User: The target is a glutamate–ammonia-ligase adenylyltransferase from an unclassified Arthrobacter, possibly just one domain of it.

Target sequence: MSLARRLISAGFSDLEKGERFLAARELDGIDQDTIFAGLHLSANPDTALQSLVRLIEKHPSLRQLAGEHPDRSEPLYRLLGASEALGSS

Starting nanobody: QVQLQESGGGLVQPGGSLRLSCAASGSISDIDVVGWYRQAPGKQREPVAISLTTGIALYAEPVKGRFTISRDNAQNKVYLQMNSLKPEDTAVYYCWLLKNGPEPSSWGQGTQVTVSS

Here is the predicted structure of the unmutated complex.
């Protein structure tokens, strides 16, 4: 299955940006199948992926969580897609 | 293994507030992710909020702006401040930790929140 078809299947609206963020170095070493499993849980995968990349840039320890088995990483991905207001604690 | 005990649940009228507390039996200062899940009658358990070590918090859309997660690493406690409560918030609320490495998550026993007029 092509990358574009995987992005469409996950519900992306901006495929070019999606491909660019998937290639971001912040995601290096994370299994792409794991990322897609997480994105399928998100109500807004475009927002979730962009937010994930930006959060890992600022907080590299999140890479470990993002790469965990979906049973362990589920709340990260589900909540990333639900909000654009990250880090406002 | 860290043991978790929730408290602060109860019966409250719509529009009311509750503060849930979760006491951990050990240090949470090096645990990357803590959070709250809830399970309403007849529904699957769902994440409500998570807090990262860095102070970043993420919320489920239905609770955004009404709920606030916080942690007190010095006292090994996690809190969920719940404002403007709605009947849809009625559920058992579970405290949860995602430990570093391959260890399983730790879960509390749950505390009932009932929002009823």
């Amino acid at each position: 299955m092509s990358l574009a078809r995987r992005l469409i299947s996950a519900g992306f609206s901006d495929l070019e940006k999606g491909e660019r963020f998937l290639a971001a170095r912040e995601l290096d070493g994370i299994d792409q199948d794991t990322i897609f499993a997480g994105l399928h849980l998100s109500a807004n995968p475009d927002t979730a992926l962009q937010s994930l990349v930006r959060l890992i840039e600022k907080h590299p320890s999140l890479r470990q969580l993002a790469g965990e088995h979906p049973d362990r990483s589920e709340p990260l991905y589900r909540l990333l897609g639900a909000s654009e207001a990250l880090g406002s604690s | 293994q860290v043991q978790l005990q929730e408290s602060g649940g109860g019966l409250v009228q719509p529009g009311g507030s509750l503060r849930l507390s979760c006491a951990a039996s050990g240090s949470i200062s090096d645990i990357d992710v803590v959070g709250w899940y809830r399970q309403a009658p007849g529904k699957q358990r769902e994440p409500v909020a998570i807090s990262l070590t860095t102070g970043i918090a993420l919320y489920a859309e239905p609770v955004k702006g009404r709920f606030t997660i916080s942690r007190d690493n010095a006292q090994n406690k996690v809190y969920l401040q719940m404002n403007s409560l709605k009947p849809e918030d009625t559920a058992v609320y579970y405290c949860w930790l995602l430990k570093n490495g391959p260890e399983p998550s730790s879960w509390g026993q749950g505390t009932q929140v009932t929002v009823s007029s």

How does this design sit on the target?

Expert: Every pose and outcome here comes from structure prediction rather than experiment. Numbering is sequential along each chain, with no antibody scheme.

The nanobody lies against a largely helical, hydrophobic surface. Its Y37, P47, I50 and W96 gather around target P75, with P47 and I50 also reaching L79. In CDR2, L52 rests on target L62, T54 on H59, I56 on L55 and H59, and L58 on L79 and L80. Binder V33 and L98 meet target L65, and L98 also lies against R72, which takes backbone hydrogen bonds from CDR3 residues K99, G101 and E103. Framework K64 hydrogen-bonds to target S83.

User: With that as the parent, what do the binder substitutions T54→S, L58→F and P102→M do?

Expert: Predicted affinity decreases sharply. The parent's T54 and L58 touch target H59 and the L79/L80 pair, while P102 in CDR3 only grazes R72. The variant has no reliable pose. Phenylalanine may be too bulky for the leucine patch, but three simultaneous changes leave the cause open.

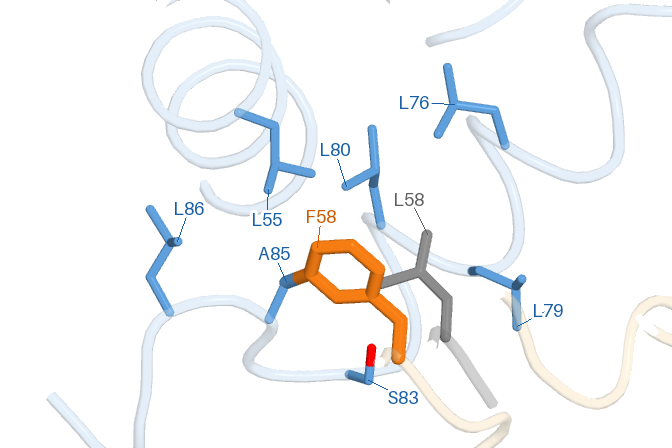
L58→F near target L79 and L80, with the old side chain gray, the new one orange and the target's residues blue. Here and below, any dashes link polar atoms that lie close in one sampled model; the text counts only contacts that most of the models share.

User: What about L58→I with P104→N?

Expert: The modelled interface deteriorates badly, and no dependable pose emerges. Binder P104 hardly meets target R72, though it may stiffen CDR3. Isoleucine keeps leucine's size but branches nearer the backbone, which could spoil the fit against target L79 and L80.

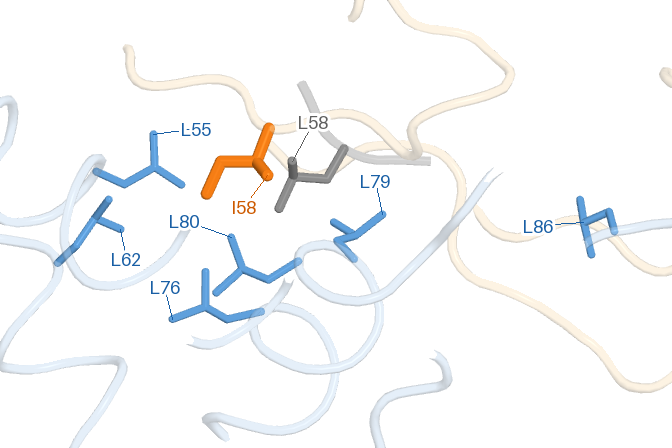
L58→I beside target L76, L79 and L80.

User: And G101→D with E103→G, both in CDR3?

Expert: Predicted affinity is essentially unchanged, so the parent stays. D101 only brushes target R72, losing the backbone hydrogen bond that glycine made. G103 keeps its bond, which suggests that this contact does not need the glutamate side chain.

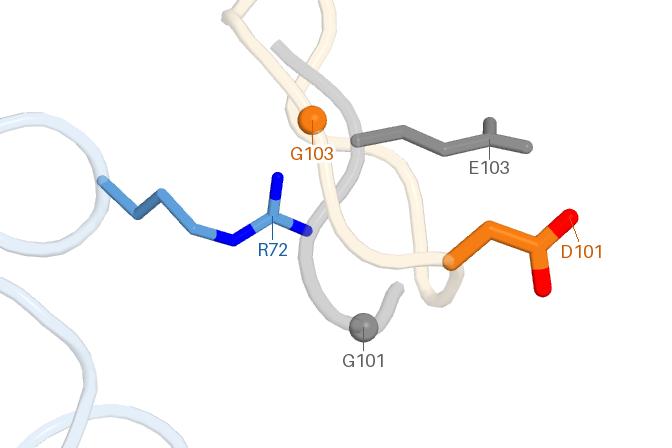
G101→D and E103→G near target R72, with the old binder overlaid on the new pose.

User: How does L98→I with P102→M fare?

Expert: Predicted affinity decreases. The parent's L98 sits against target L65 and R72, whose long aliphatic stem can suit a leucine. The variant cannot be placed with confidence, so altered branching at 98 and the lost proline both remain possible causes.

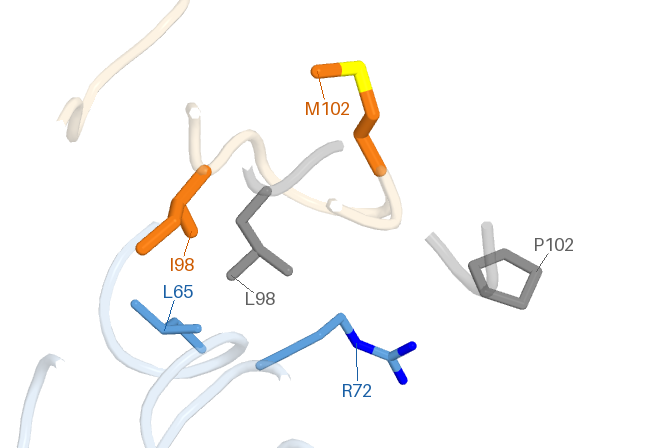
L98→I and P102→M with target L65 and R72.

User: What follows from Y59→L, W96→M and E103→Q?

Expert: There is a large decrease in predicted affinity, with no trustworthy pose. Binder Y59 in CDR2 skims target L79, A82 and S83, and E103 bonds to R72 through its backbone. W96 in CDR3 covers target P75. Aromatic rings stack well on proline, so a flexible methionine may be a poor replacement, though it is not tested alone.

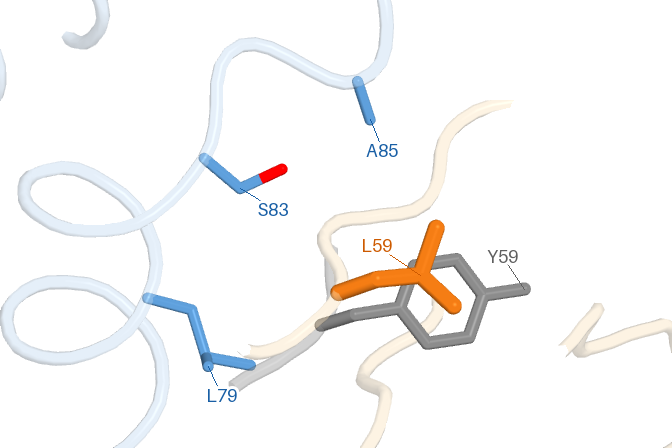
Y59→L near target L79, S83 and A85.

User: Take A57→P with L98→A.

Expert: The modelled interface deteriorates severely, leaving the pose uncertain. Binder A57 has no stable target contact, but proline could distort CDR2 between I56 and L58, which both do. Alanine at 98 also removes most of the side chain that meets target L65 and R72.

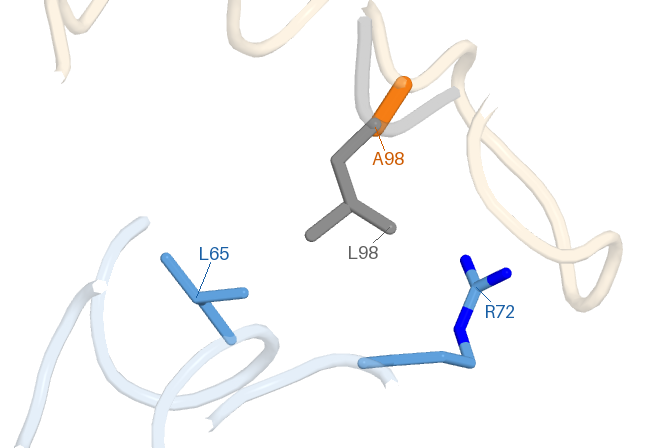
L98→A near target L65 and R72, with the variant overlaid on the earlier design's pose.

User: What about I31→L in CDR1 and S105→D in CDR3?

Expert: Predicted affinity increases, and this variant becomes the parent. L31 lightly touches target S61, where isoleucine had no consistent contact. D105 grazes target R72, as serine did. An acid near arginine could be favorable, but such faint contacts do not really explain the gain.

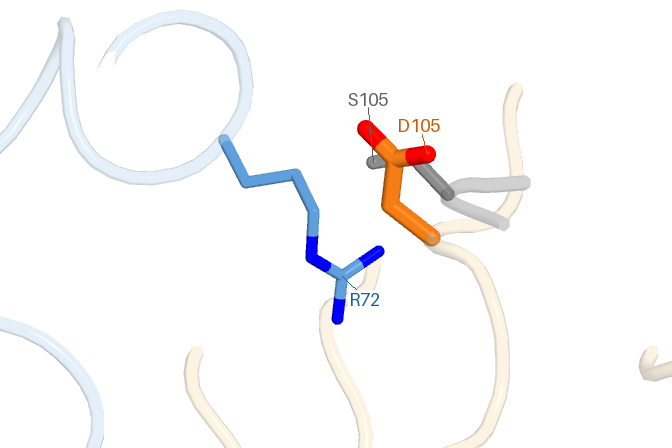
S105→D beside target R72.

User: From that parent, what do L31→H and L98→E do?

Expert: They bring a steep decrease in predicted affinity. In this parent, L31 is only lightly in touch with target S61, and L98 with L65 and R72. Glutamate might seem a natural partner for arginine, yet no convincing pose results. A charge beside target L65 may be costly, although histidine could contribute too.

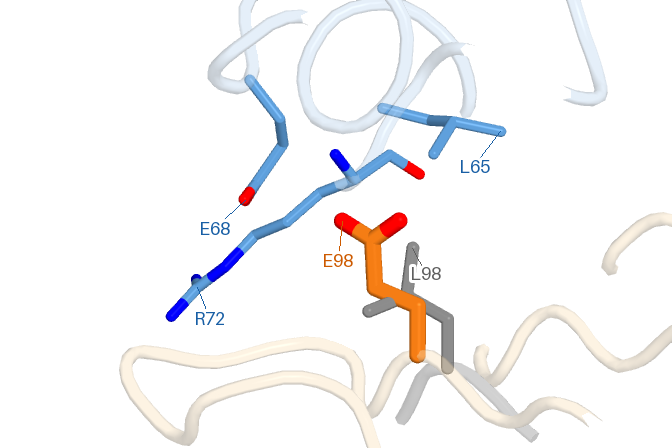
L98→E among target L65, E68 and R72.

User: And L31→S, T54→E and D105→S?

Expert: The modelled interface improves, and all three are carried forward. T54 has no steady contact in the parent, whereas E54 lies against target H59 and hydrogen-bonds to it. Glutamate's reach and carboxylate plausibly suit this loop histidine. S31 and S105 give up their faint contacts. Elsewhere, binder Y37 gains a hydrogen bond to target E74, and K99 regains its backbone bond to R72. E54 is the likeliest contributor, but the gain belongs to the set.

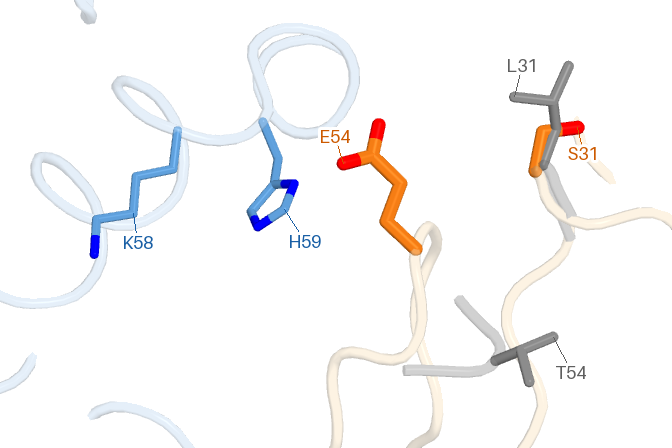
T54→E and L31→S with target K58 and H59, the old binder overlaid on the new pose.

User: What happens with N100→S and S105→G in CDR3?

Expert: Predicted affinity increases, making this the new parent. N100 hydrogen-bonds to target Q64, while S100 loses that bond and just brushes R72. Neither serine nor glycine at 105 holds a target contact. Smaller residues may let the loop settle more easily, but the contacts do not account for the result.

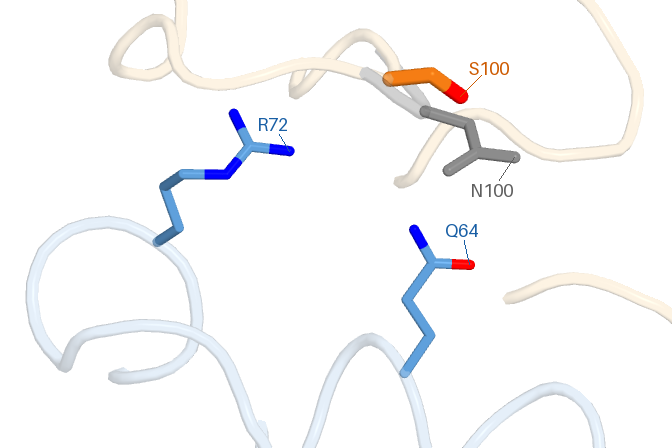
N100→S near target Q64 and R72.

User: How about E54→N with L98→V?

Expert: The modelled interface deteriorates greatly. The parent's E54 hydrogen-bonds to both target H59 and S61, but N54 keeps no stable contact. V98 still rests against target R72, yet the pose shifts and binder Y37 loses its bond to E74. Both side chains are shorter, so either may fail to hold the original arrangement.

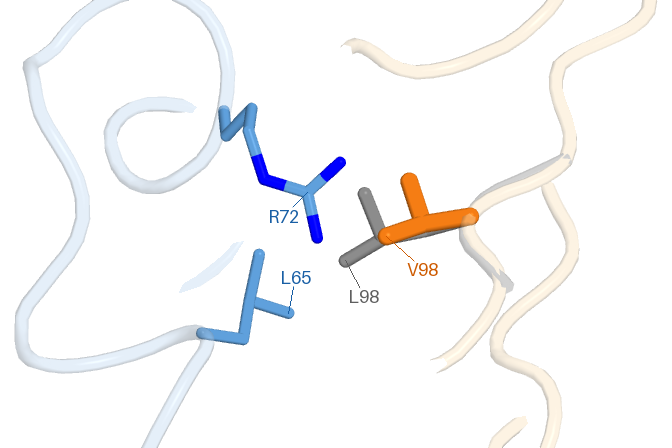
L98→V near target L65 and R72, with the old binder overlaid on the new pose.

User: What does V33→L with L98→I give?

Expert: Predicted affinity decreases steeply, and the pose is no longer credible. In the parent, V33 of CDR1 skims target L65 while L98 lies on R72. Both replacements are hydrophobic, so shape may be the difficulty: extra bulk at 33, different branching at 98, or both.

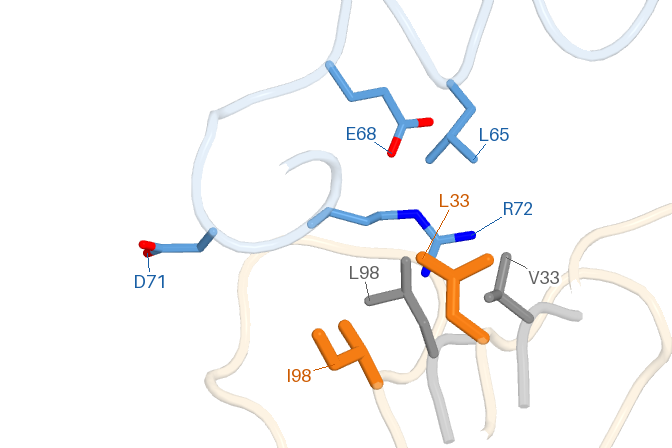
L98→I and V33→L among target L65, E68, D71 and R72.

User: Consider E54→D, L58→V and L98→W.

Expert: A major deterioration of the modelled interface follows, without a reliable pose. Aspartate keeps the charge but has less reach toward target H59 and S61. Valine offers less surface to target L79 and L80, and tryptophan puts a large ring beside R72. Any of these could be responsible.

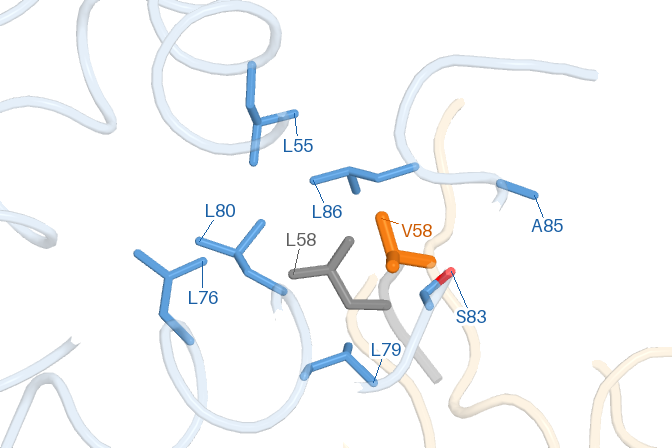
L58→V facing target L76, L79 and L80.

User: And L58→F with Y59→R?

Expert: Predicted affinity decreases heavily, and the binder has no well-defined placement. The parent's L58 fits against target L79 and L80, with Y59 at the edge of L79 and S83. A second loss involving phenylalanine is consistent with crowding, though arginine also brings charge close to the hydrophobic patch.

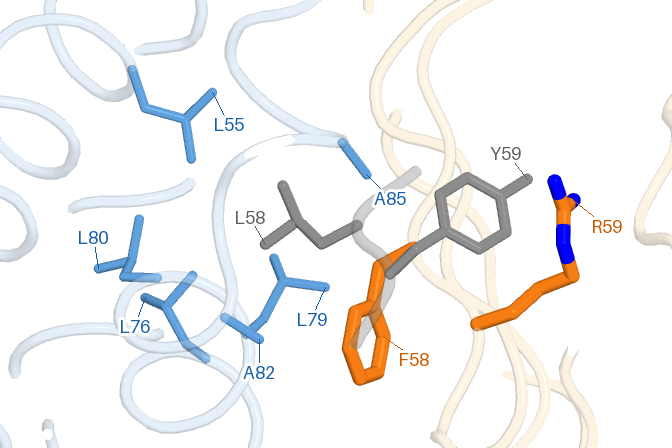
L58→F and Y59→R near target L79, L80 and A82.

User: What about L52→Y and W96→M?

Expert: The modelled interface deteriorates drastically. Binder L52 and W96 cover target L62 and P75 in the parent, and the variant yields no dependable pose. Tyrosine may be too large or polar against L62, while methionine again removes the ring over P75.

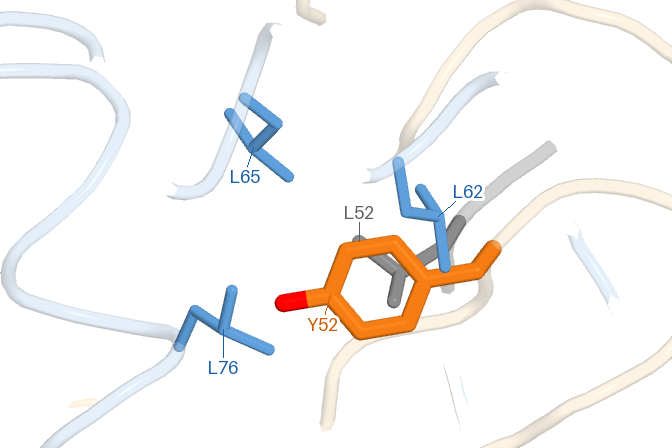
L52→Y near target L62, L65 and L76.

User: How do E54→N and S100→E turn out?

Expert: Predicted affinity shows a large decrease. Here N54 keeps both the packing and the hydrogen bond with target H59, but lacks glutamate's bond to S61. E100 merely grazes target R72, like serine. Both N54 variants lose the S61 bond and the negative charge at 54, so these may matter, although the added acid at 100 could also hurt.

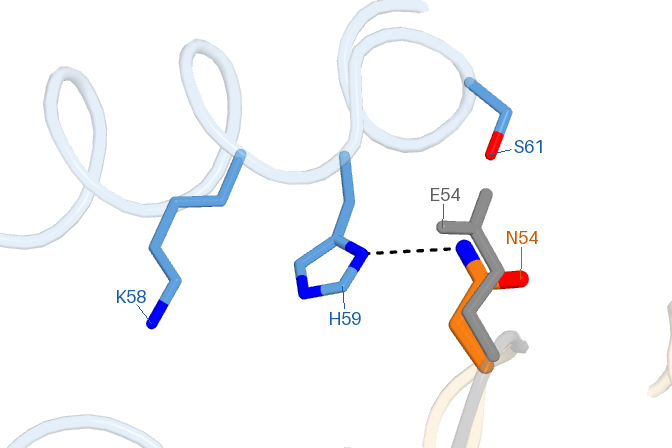
E54→N beside target K58, H59 and S61.

User: What do V33→E and L98→N do?

Expert: The modelled interface deteriorates sharply, and no pose is convincing. Polar groups replace the hydrophobic side chains near target L65 and R72. They may lose contact with water without finding partners, and the acid at 33 could be repelled by nearby target E68.

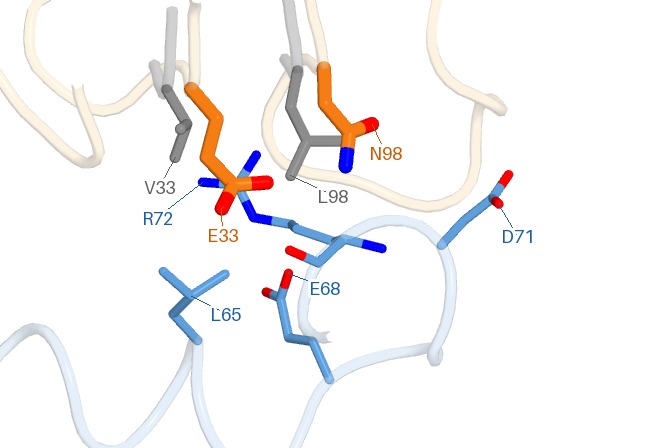
L98→N and V33→E with target L65, E68, D71 and R72.

User: And L52→T with L58→V?

Expert: Predicted affinity decreases by a wide margin. T52 still meets target L62, and V58 retains L79 but no longer reaches L80. Binder I50 picks up target L76, evidently without compensating. The shorter side chains probably cover the hydrophobic surface less completely.

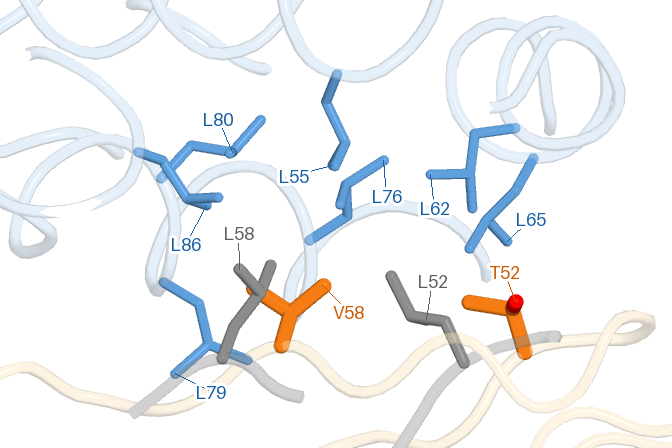
L52→T and L58→V among target L62, L76, L79 and L80.

User: Which design comes out best overall?

Expert: The parent established by N100→S and S105→G. Relative to the start it carries I31→S, T54→E, N100→S and S105→G, with much higher predicted affinity and a confidently modelled interface.

Its sequence: QVQLQESGGGLVQPGGSLRLSCAASGSISDSDVVGWYRQAPGKQREPVAISLTEGIALYAEPVKGRFTISRDNAQNKVYLQMNSLKPEDTAVYYCWLLKSGPEPGSWGQGTQVTVSS

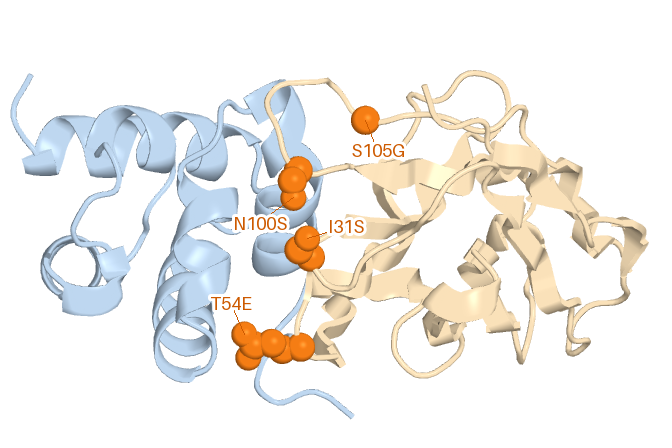
The final complex, with the target pale blue, the binder pale orange and side chains that differ from the start as orange spheres.

User: So what does this target want from a binder?

Expert: The predictions favor close hydrophobic packing with a few well-placed hydrogen bonds. Binder Y37, P47, I50 and W96 surround target P75, with Y37 also bonding to E74. L52, T53 and I56 cover target L62, and L58 spans L79 and L80. At binder 54, glutamate is favored, reaching both target H59 and S61. CDR3 holds target R72 through L98 and the backbone at 99, 101 and 103. Small residues are accommodated at binder 31, 100 and 105.

The predictions argue against resizing or rebranching the binder's leucines at 52, 58 and 98, putting polar groups at 33 or 98, replacing W96 with methionine, or shortening E54. Every variant altering one of those leucines has lower predicted affinity, even with a conservative replacement. Since substitutions always come in combination, each preference for a single position remains an inference.